Recognition of a DUF1768 domain-containing protein by an antibody Fv

An aspartate stands out in the site studied here, projecting from a loop of the target, a DUF1768 domain-containing protein. The binder is an antibody Fv.

Target sequence: MKVIHFYSENADYGCFSNFSLHPIVIDGVTYPTTEHYFQAQKFIDKKIIKKVINTKKPIDAAKLGRNRDFPLRKGWESMKDEVMLKAIRAKVAQHSEVKEMLLTTENAILVEHTENDHYWGDGGDGSGKNRLGKILMKVRDEWNSK

Starting design: VH: QVQLQESGPGLVKPSETLSLTCTVSGFTVSKHLLHWVRQAPGKGLEWLGVISYGGSGYYNTPFTSRLTISVDTSKNQFSLKLSSVTAADTAVYYCARFHSVLQSHWGQGTLVTVSS VL: EIVLTQSPDFQSVTPKEKVTITCRASQSVHEILHWYQQKPDQSPKLLIKVASFLASGIPSRFSGSGSGTDFTLTINSLEAEDAATYYCQQRFSRQVTFGQGTKLEIK

Predicted structure:
Amino acid sequence: MKVIHFYSENADYGCFSNFSLHPIVIDGVTYPTTEHYFQAQKFIDKKIIKKVINTKKPIDAAKLGRNRDFPLRKGWESMKDEVMLKAIRAKVAQHSEVKEMLLTTENAILVEHTENDHYWGDGGDGSGKNRLGKILMKVRDEWNSK
Amino acid sequence: QVQLQESGPGLVKPSETLSLTCTVSGFTVSKHLLHWVRQAPGKGLEWLGVISYGGSGYYNTPFTSRLTISVDTSKNQFSLKLSSVTAADTAVYYCARFHSVLQSHWGQGTLVTVSS
Amino acid sequence: EIVLTQSPDFQSVTPKEKVTITCRASQSVHEILHWYQQKPDQSPKLLIKVASFLASGIPSRFSGSGSGTDFTLTINSLEAEDAATYYCQQRFSRQVTFGQGTKLEIK
Repeated sequence: MKVIHFYSENADYGCFSNFSLHPIVIDGVTYPTTEHYFQAQKFIDKKIIKKVINTKKPIDAAKLGRNRDFPLRKGWESMKDEVMLKAIRAKVAQHSEVKEMLLTTENAILVEHTENDHYWGDGGDGSGKNRLGKILMKVRDEWNSK
Repeated sequence: QVQLQESGPGLVKPSETLSLTCTVSGFTVSKHLLHWVRQAPGKGLEWLGVISYGGSGYYNTPFTSRLTISVDTSKNQFSLKLSSVTAADTAVYYCARFHSVLQSHWGQGTLVTVSS
Repeated sequence: EIVLTQSPDFQSVTPKEKVTITCRASQSVHEILHWYQQKPDQSPKLLIKVASFLASGIPSRFSGSGSGTDFTLTINSLEAEDAATYYCQQRFSRQVTFGQGTKLEIK
């Protein structure tokens, strides 16, 4: 079984990164990246949501999403995988170059390689849950079953 | 059919700015990572930089003070400017689209000579 | 910066021989290493992608292997047309790097 590691939006497989500039439209709203969408969904307050969406760089959206002064949506931790799945589905459906890249990975195990994230990525040492990689593989399987 | 083609002056004087354009067909410049690579005569390949999906450039460290890569989506082109050139900048310059899995496409290359 | 060191720098070879070129990375690039062939006055041509996948249109005598820091390009029965310079390239980092090149000539 082949394994593919990715991280930087500026390196190979960079379009799998939530930081890649692939805008998505969900429920009539345009988000600059999947990162903007994901971080915005942490909140209910429309002012905070607008502030997240209007950040220029996805890293700034992520910083706002980690700001503990902003009230988090009730039940966020139980929702976050579904939110990410919805974002990735939209990205793959709305950007044919991303879909092409994803499908050409065939049955490879996709791993987000980063020391900075043990939930979405592999934690750098492989100890992480790699939930982003698993969601990408799930969306790949959805397209292959059509 | 994907194609890339470099264009620009073949001769540049020392201390001036080297300016090249890559014209692409078969894809949209804003949808892909796009690179510049050069090769001095008789030497190996040297990566210069990339322009990302949103038009931000990221450059090889020795070139960060002299190099700008930009995109013109209306003309489906991206370009390179290298300031304060010397004879060491004489090289064949390639534009390229590196595909992560399936394909990589290179321009034919254009020789730029830095000479008085 | 991830440095790629190829070996050998130069090799004179006889047709039909097996040729092996190595590429060592200064730190892990996992599987994100590519091999290119360049003939005089031509653009580089992709041979092997992602360590081991043969690029479209490339003869099956070419193969690649390795992961992490140590990679190998193999030509299993050299043909005269394979005289060229070969480069490894990593794109795991956003700082793309190339090996210094390996020149193959026909005896």

Residues are numbered sequentially along each chain, without an antibody numbering scheme. The aspartate, target Asp12, shares its loop with Asn10 and Tyr13. Both antibody chains meet this loop. The light chain also reaches target Lys2 and the strand that follows it, while the heavy chain covers target Ser20 to His22 and a helix bearing Glu97, Met101 and Thr104.

All structures and effects described here are computed from models of the interface, not measured. Each mutant is made from, and compared with, the current lead, which is initially the starting design.

Mutant 1. Light-chain Phe53 to Glu is predicted to weaken binding. The phenylalanine, in CDR-L2, rests against target Lys2. A carboxylate could in principle pair with that lysine, but this mutant cannot be placed reliably on the target, so its contacts offer no explanation. The starting design remains the current lead.

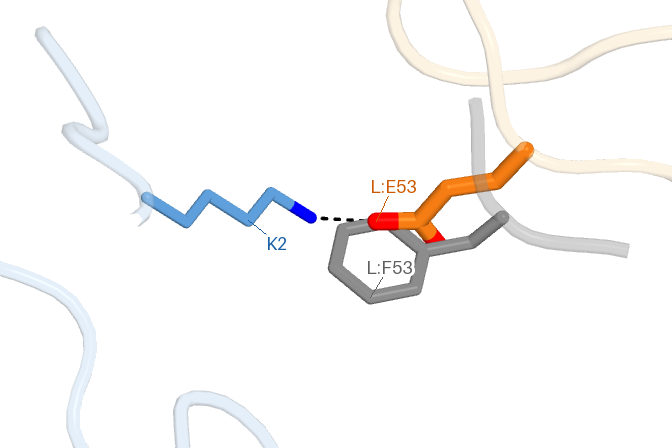
Light-chain Phe53 to Glu beside target Lys2, with the old side chain in gray, the new one in orange and target residues in blue. The close-ups each come from a single predicted structure, whose polar contacts are dashed; a bond that most other predictions lack is treated as absent in the text.

Mutant 2. Heavy-chain Ser100 to Pro improves predicted binding. This CDR-H3 serine lies against target Asp12 and Tyr13 and hydrogen-bonds to the Tyr13 backbone. Proline gives up the bond, keeps the packing and reaches target Met101. Elsewhere, heavy-chain Ser52 gains a hydrogen bond to target Asn10, while light-chain Ser52 loses its bond to Lys2. Packing is also lost between heavy-chain Val101 and Met101, and between light-chain Arg94 and Asn10. The compact ring may suit this partly nonpolar surface and stiffen the loop. The mutation is carried forward.

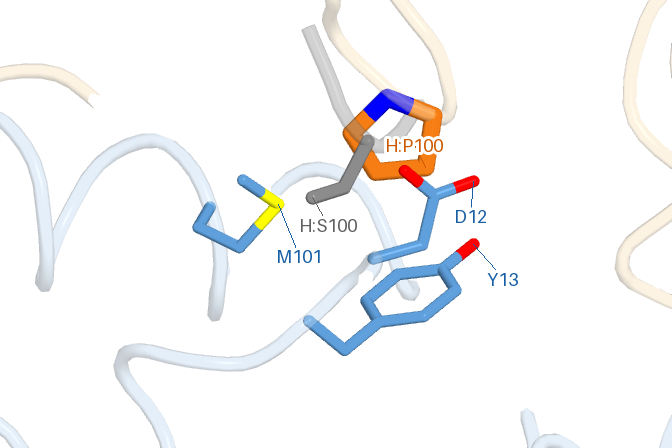
Heavy-chain Ser100 to Pro, with target Asp12, Tyr13 and Met101.

Mutant 3. Heavy-chain Tyr53 to Met is predicted to destabilize the complex greatly. In the current lead, this CDR-H2 tyrosine spreads across target Cys15, Ser20, Leu21 and His22. The mutant has no dependable modelled position, but a narrow, flexible side chain is plausibly a poor substitute for a broad ring. Tyrosine stays.

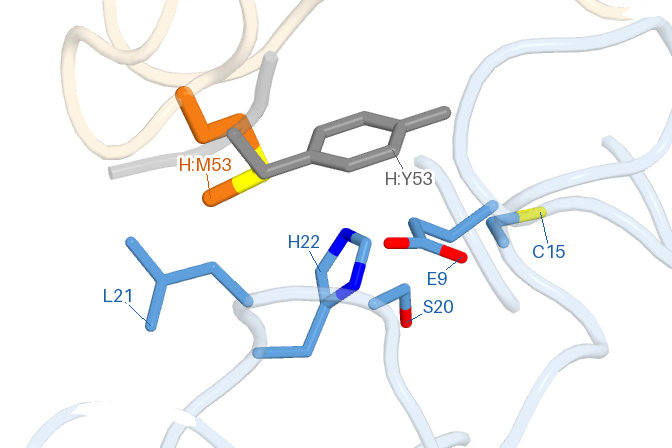
Heavy-chain Tyr53 to Met, with target Cys15, Ser20, Leu21 and His22.

Mutant 4. With light-chain Arg91 to Tyr, predicted binding is sharply reduced. The CDR-L3 arginine lies along target Asp12 and forms a salt bridge with it, and their backbones share a hydrogen bond. How the mutant sits is uncertain, though tyrosine cannot supply the positive charge that complements the aspartate. The mutation is dropped.

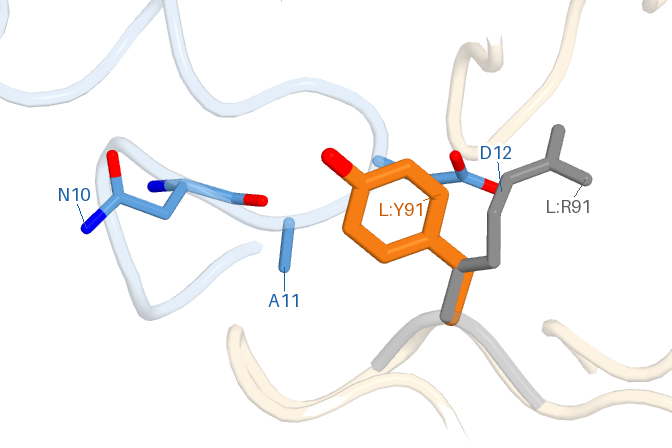
Light-chain Arg91 to Tyr, laid onto the earlier design's pose, with target Asn10, Ala11 and Asp12.

Mutant 5. The light-chain Arg91 to Phe mutant is predicted to bind far more weakly. Again, no trustworthy arrangement of the complex emerges. Rings with and without a hydroxyl fare alike, suggesting that the cost lies in losing the salt bridge to target Asp12, in aromatic bulk, or in both. Arginine is retained.

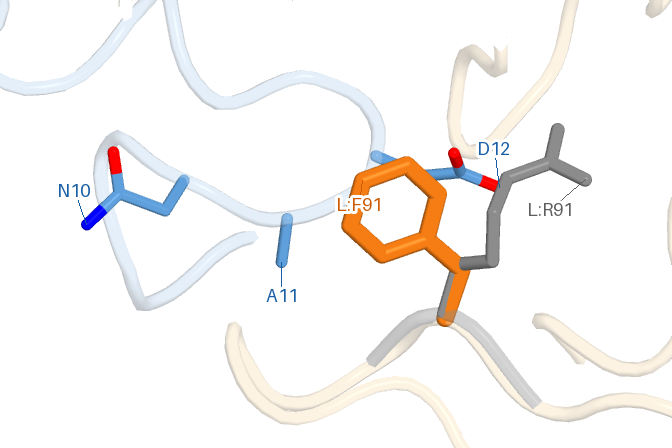
Light-chain Arg91 to Phe, superimposed on the earlier design's pose, with target Asn10, Ala11 and Asp12.

Mutant 6. Heavy-chain Leu33 to Phe greatly reduces predicted binding. The leucine, in CDR-H1, sits against target Asn10. A larger, stiffer side chain may crowd the target loop, although the mutant's model is too uncertain to show this. The current lead stands.

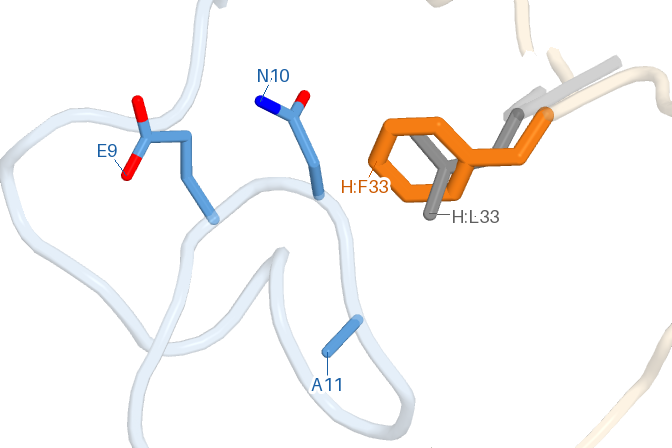
Heavy-chain Leu33 to Phe, with target Glu9, Asn10 and Ala11.

Mutant 7. Light-chain Phe53 to Glu, now in the presence of heavy-chain Pro100, is predicted to stabilize the complex. Simple packing against target Lys2 gives way to a salt bridge, the likely source of the gain. Only the proline distinguishes this mutant from the first, so the value of the glutamate depends on its background, even across chains. The contacts do not establish why. This becomes the current lead.

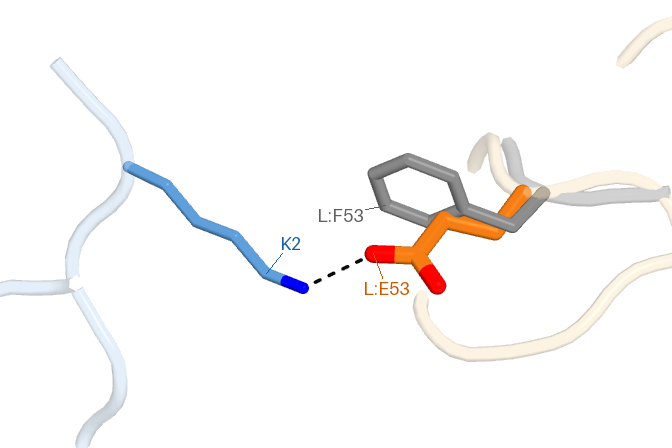
Light-chain Phe53 to Glu, with target Lys2.

Mutant 8. The light-chain Arg94 to Ser mutant is predicted to bind far more tightly. The CDR-L3 arginine only grazes target Ser8, Glu9 and Asn10, and serine is just as lightly engaged with Ser8, Asn10 and Ala11. Light-chain Glu31 gains packing against target Ile4, while heavy-chain Tyr58 loses its packing against Asn10. These small shifts hardly account for so large an effect; removing a long, charged side chain with no firm partner may let the surfaces settle together. Serine is carried forward.

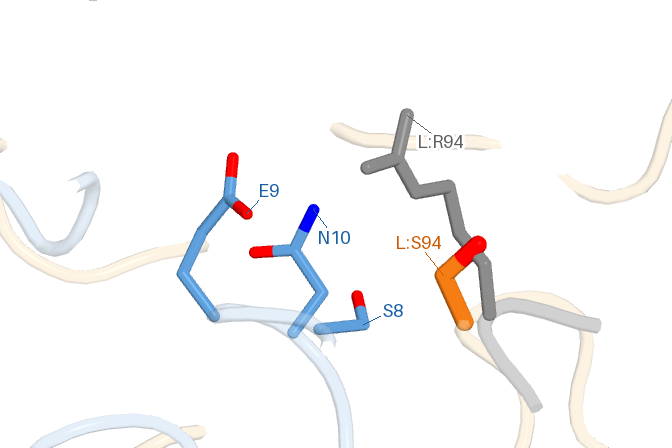
Light-chain Arg94 to Ser, with target Ser8, Glu9 and Asn10.

Mutant 9. Light-chain Glu31 to Tyr reduces predicted binding. From CDR-L1, the glutamate meets the target strand at Ile4 and hydrogen-bonds to both the backbone and side chain of His5. Tyrosine merely brushes Val3. Light-chain His30 also loses its hold on target His113, and heavy-chain Val101 its packing against Tyr13. The carboxylate appears to anchor this edge of the interface in a way the ring cannot, and it is kept.

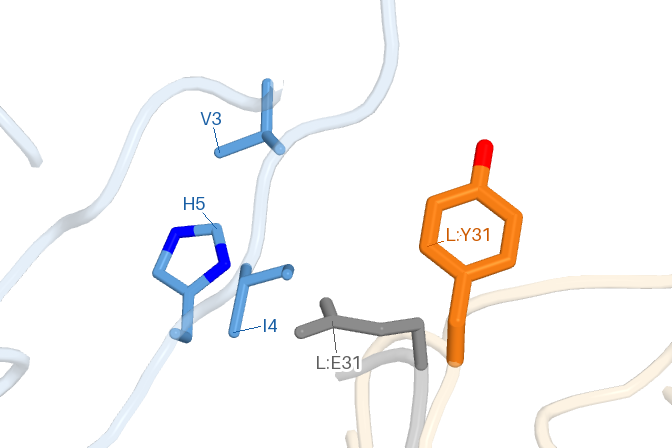
Light-chain Glu31 to Tyr, with target Val3, Ile4 and His5.

Mutant 10. Light-chain Ser94 to Asp leaves predicted binding essentially unchanged. Both residues make only glancing contact with target Ser8, Asn10 and Ala11. Since neutral and acidic side chains serve about equally, the earlier gain probably reflects the removal of arginine more than anything particular to serine. The current lead keeps Ser94.

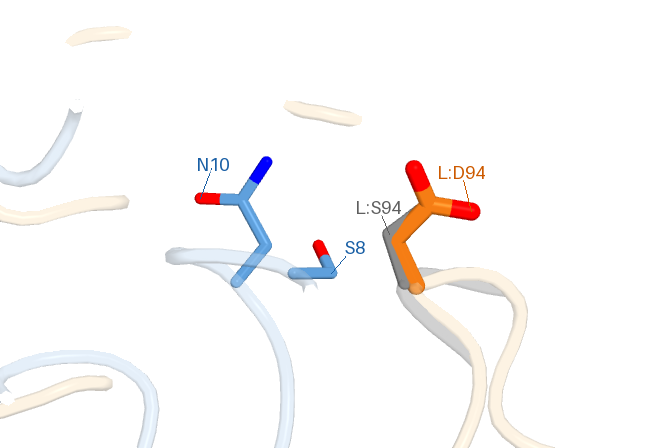
Light-chain Ser94 to Asp, with target Ser8 and Asn10.

Mutant 11. With light-chain Ile32 to Ser, the Fv is predicted to bind more tightly. The CDR-L1 isoleucine presses against target Asp12 and Tyr13, whereas serine hydrogen-bonds to Asp12. A carboxylate sheds water on entering an interface, and a hydroxyl probably compensates for that better than a hydrocarbon does. This mutant takes over as the current lead.

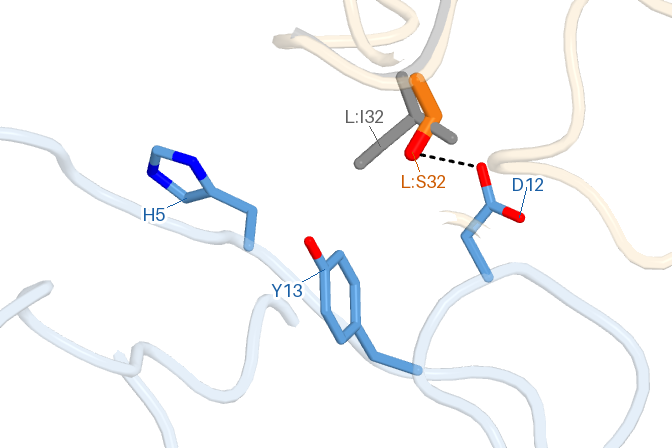
Light-chain Ile32 to Ser, with target His5, Asp12 and Tyr13.

Mutant 12. Heavy-chain Tyr53 to Ile is predicted to destabilize the complex. Where tyrosine covers target Cys15, Ser20, Leu21 and His22, isoleucine scarcely reaches Leu21 and His22. The neighboring heavy-chain Ser52 also loses its hydrogen bond to target Asn10. Together with the methionine result, this suggests that hydrophobicity cannot replace the reach and flat face of tyrosine, which is retained.

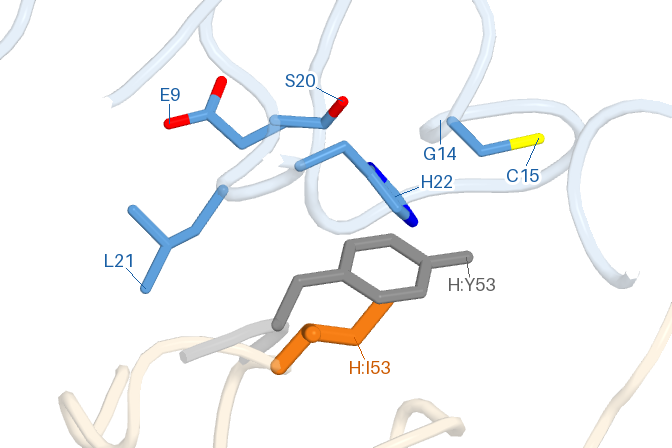
Heavy-chain Tyr53 to Ile, with target Cys15, Ser20, Leu21 and His22.

Mutant 13. For light-chain Arg91 to Lys, predicted binding is reduced. Lysine preserves the packing, salt bridge and backbone hydrogen bond with target Asp12, so the contacts do not explain the loss. The penalty is milder than with the aromatic residues, which suggests that charge matters and that arginine's flat guanidinium group adds a better fit. Arginine stays.

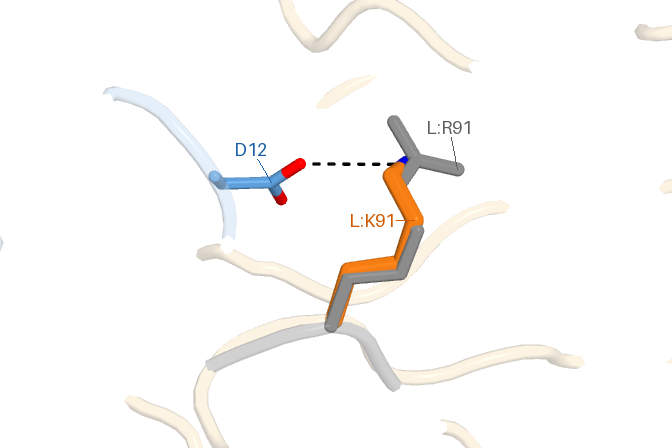
Light-chain Arg91 to Lys, with target Asp12.

Mutant 14. The heavy-chain Ser52 to Ile mutant is predicted to bind more weakly. This CDR-H2 position trades its hydrogen bond to target Asn10 for packing against Glu9, Asn10 and Leu21. New hydrogen bonds link heavy-chain Tyr58 with Glu9 and light-chain Ser94 with Asn10. However, heavy-chain Tyr53 loses its packing against Leu21, and light-chain Glu31 its bond to the His5 side chain. The added bulk seems to displace interactions worth more than those it creates, and the mutation is dropped.

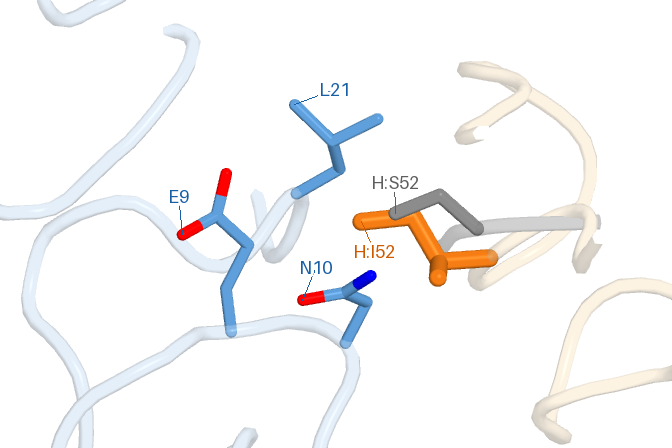
Heavy-chain Ser52 to Ile, with target Glu9, Asn10 and Leu21.

Mutant 15. Heavy-chain Pro100 to Phe is predicted to destabilize the complex severely. Phenylalanine meets target Asp12, Tyr13 and Met101 just as proline does, and light-chain His30 even gains a hydrogen bond to His5, so the contacts leave the result unexplained. Proline's advantage over both serine and phenylalanine may come from its restraint of the backbone. Proline is kept.

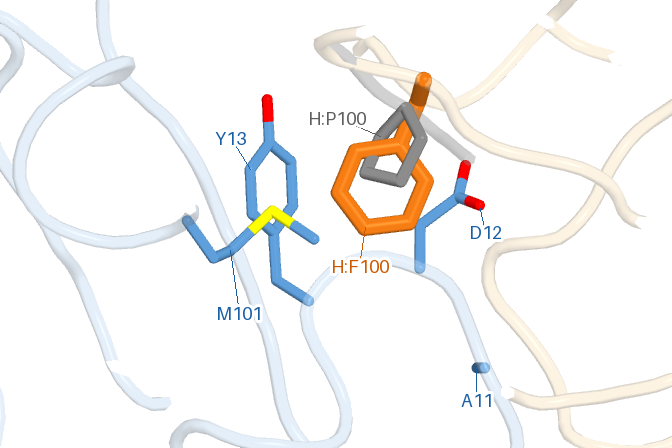
Heavy-chain Pro100 to Phe, with target Ala11, Asp12, Tyr13 and Met101.

The best design of the series is mutant 11, which is predicted to bind far more tightly than the start. It combines heavy-chain Ser100 to Pro with light-chain Ile32 to Ser, Phe53 to Glu and Arg94 to Ser, and its interface is modelled with confidence.

Final design: VH: QVQLQESGPGLVKPSETLSLTCTVSGFTVSKHLLHWVRQAPGKGLEWLGVISYGGSGYYNTPFTSRLTISVDTSKNQFSLKLSSVTAADTAVYYCARFHPVLQSHWGQGTLVTVSS VL: EIVLTQSPDFQSVTPKEKVTITCRASQSVHESLHWYQQKPDQSPKLLIKVASELASGIPSRFSGSGSGTDFTLTINSLEAEDAATYYCQQRFSSQVTFGQGTKLEIK

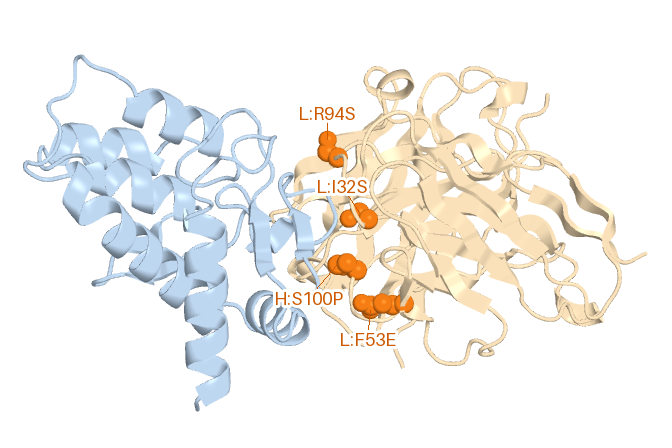
The whole final complex, with the target in pale blue, the binder in pale orange and side chains that differ from the start as orange spheres.

On the light chain, the predictions favor polar partners for target Asp12: a salt bridge from Arg91 and hydrogen bonds from Ser32 and His34, the last of which is not varied here. They also favor Glu31 against target His5, a short side chain at position 94 and, with heavy-chain Pro100 present, Glu53 opposite target Lys2. On the heavy chain, they favor the broad ring of Tyr53 over target Ser20 to His22, compact Pro100 against Tyr13 and Met101, and Leu33 and the small hydroxyl of Ser52 beside Asn10.

The models argue against replacing light-chain Arg91, even with lysine, against arginine at light-chain 94, and against nonaromatic substitutes for heavy-chain Tyr53. They also disfavor added bulk at light-chain 31 and at heavy-chain 33, 52 and 100, even where it brings new contacts.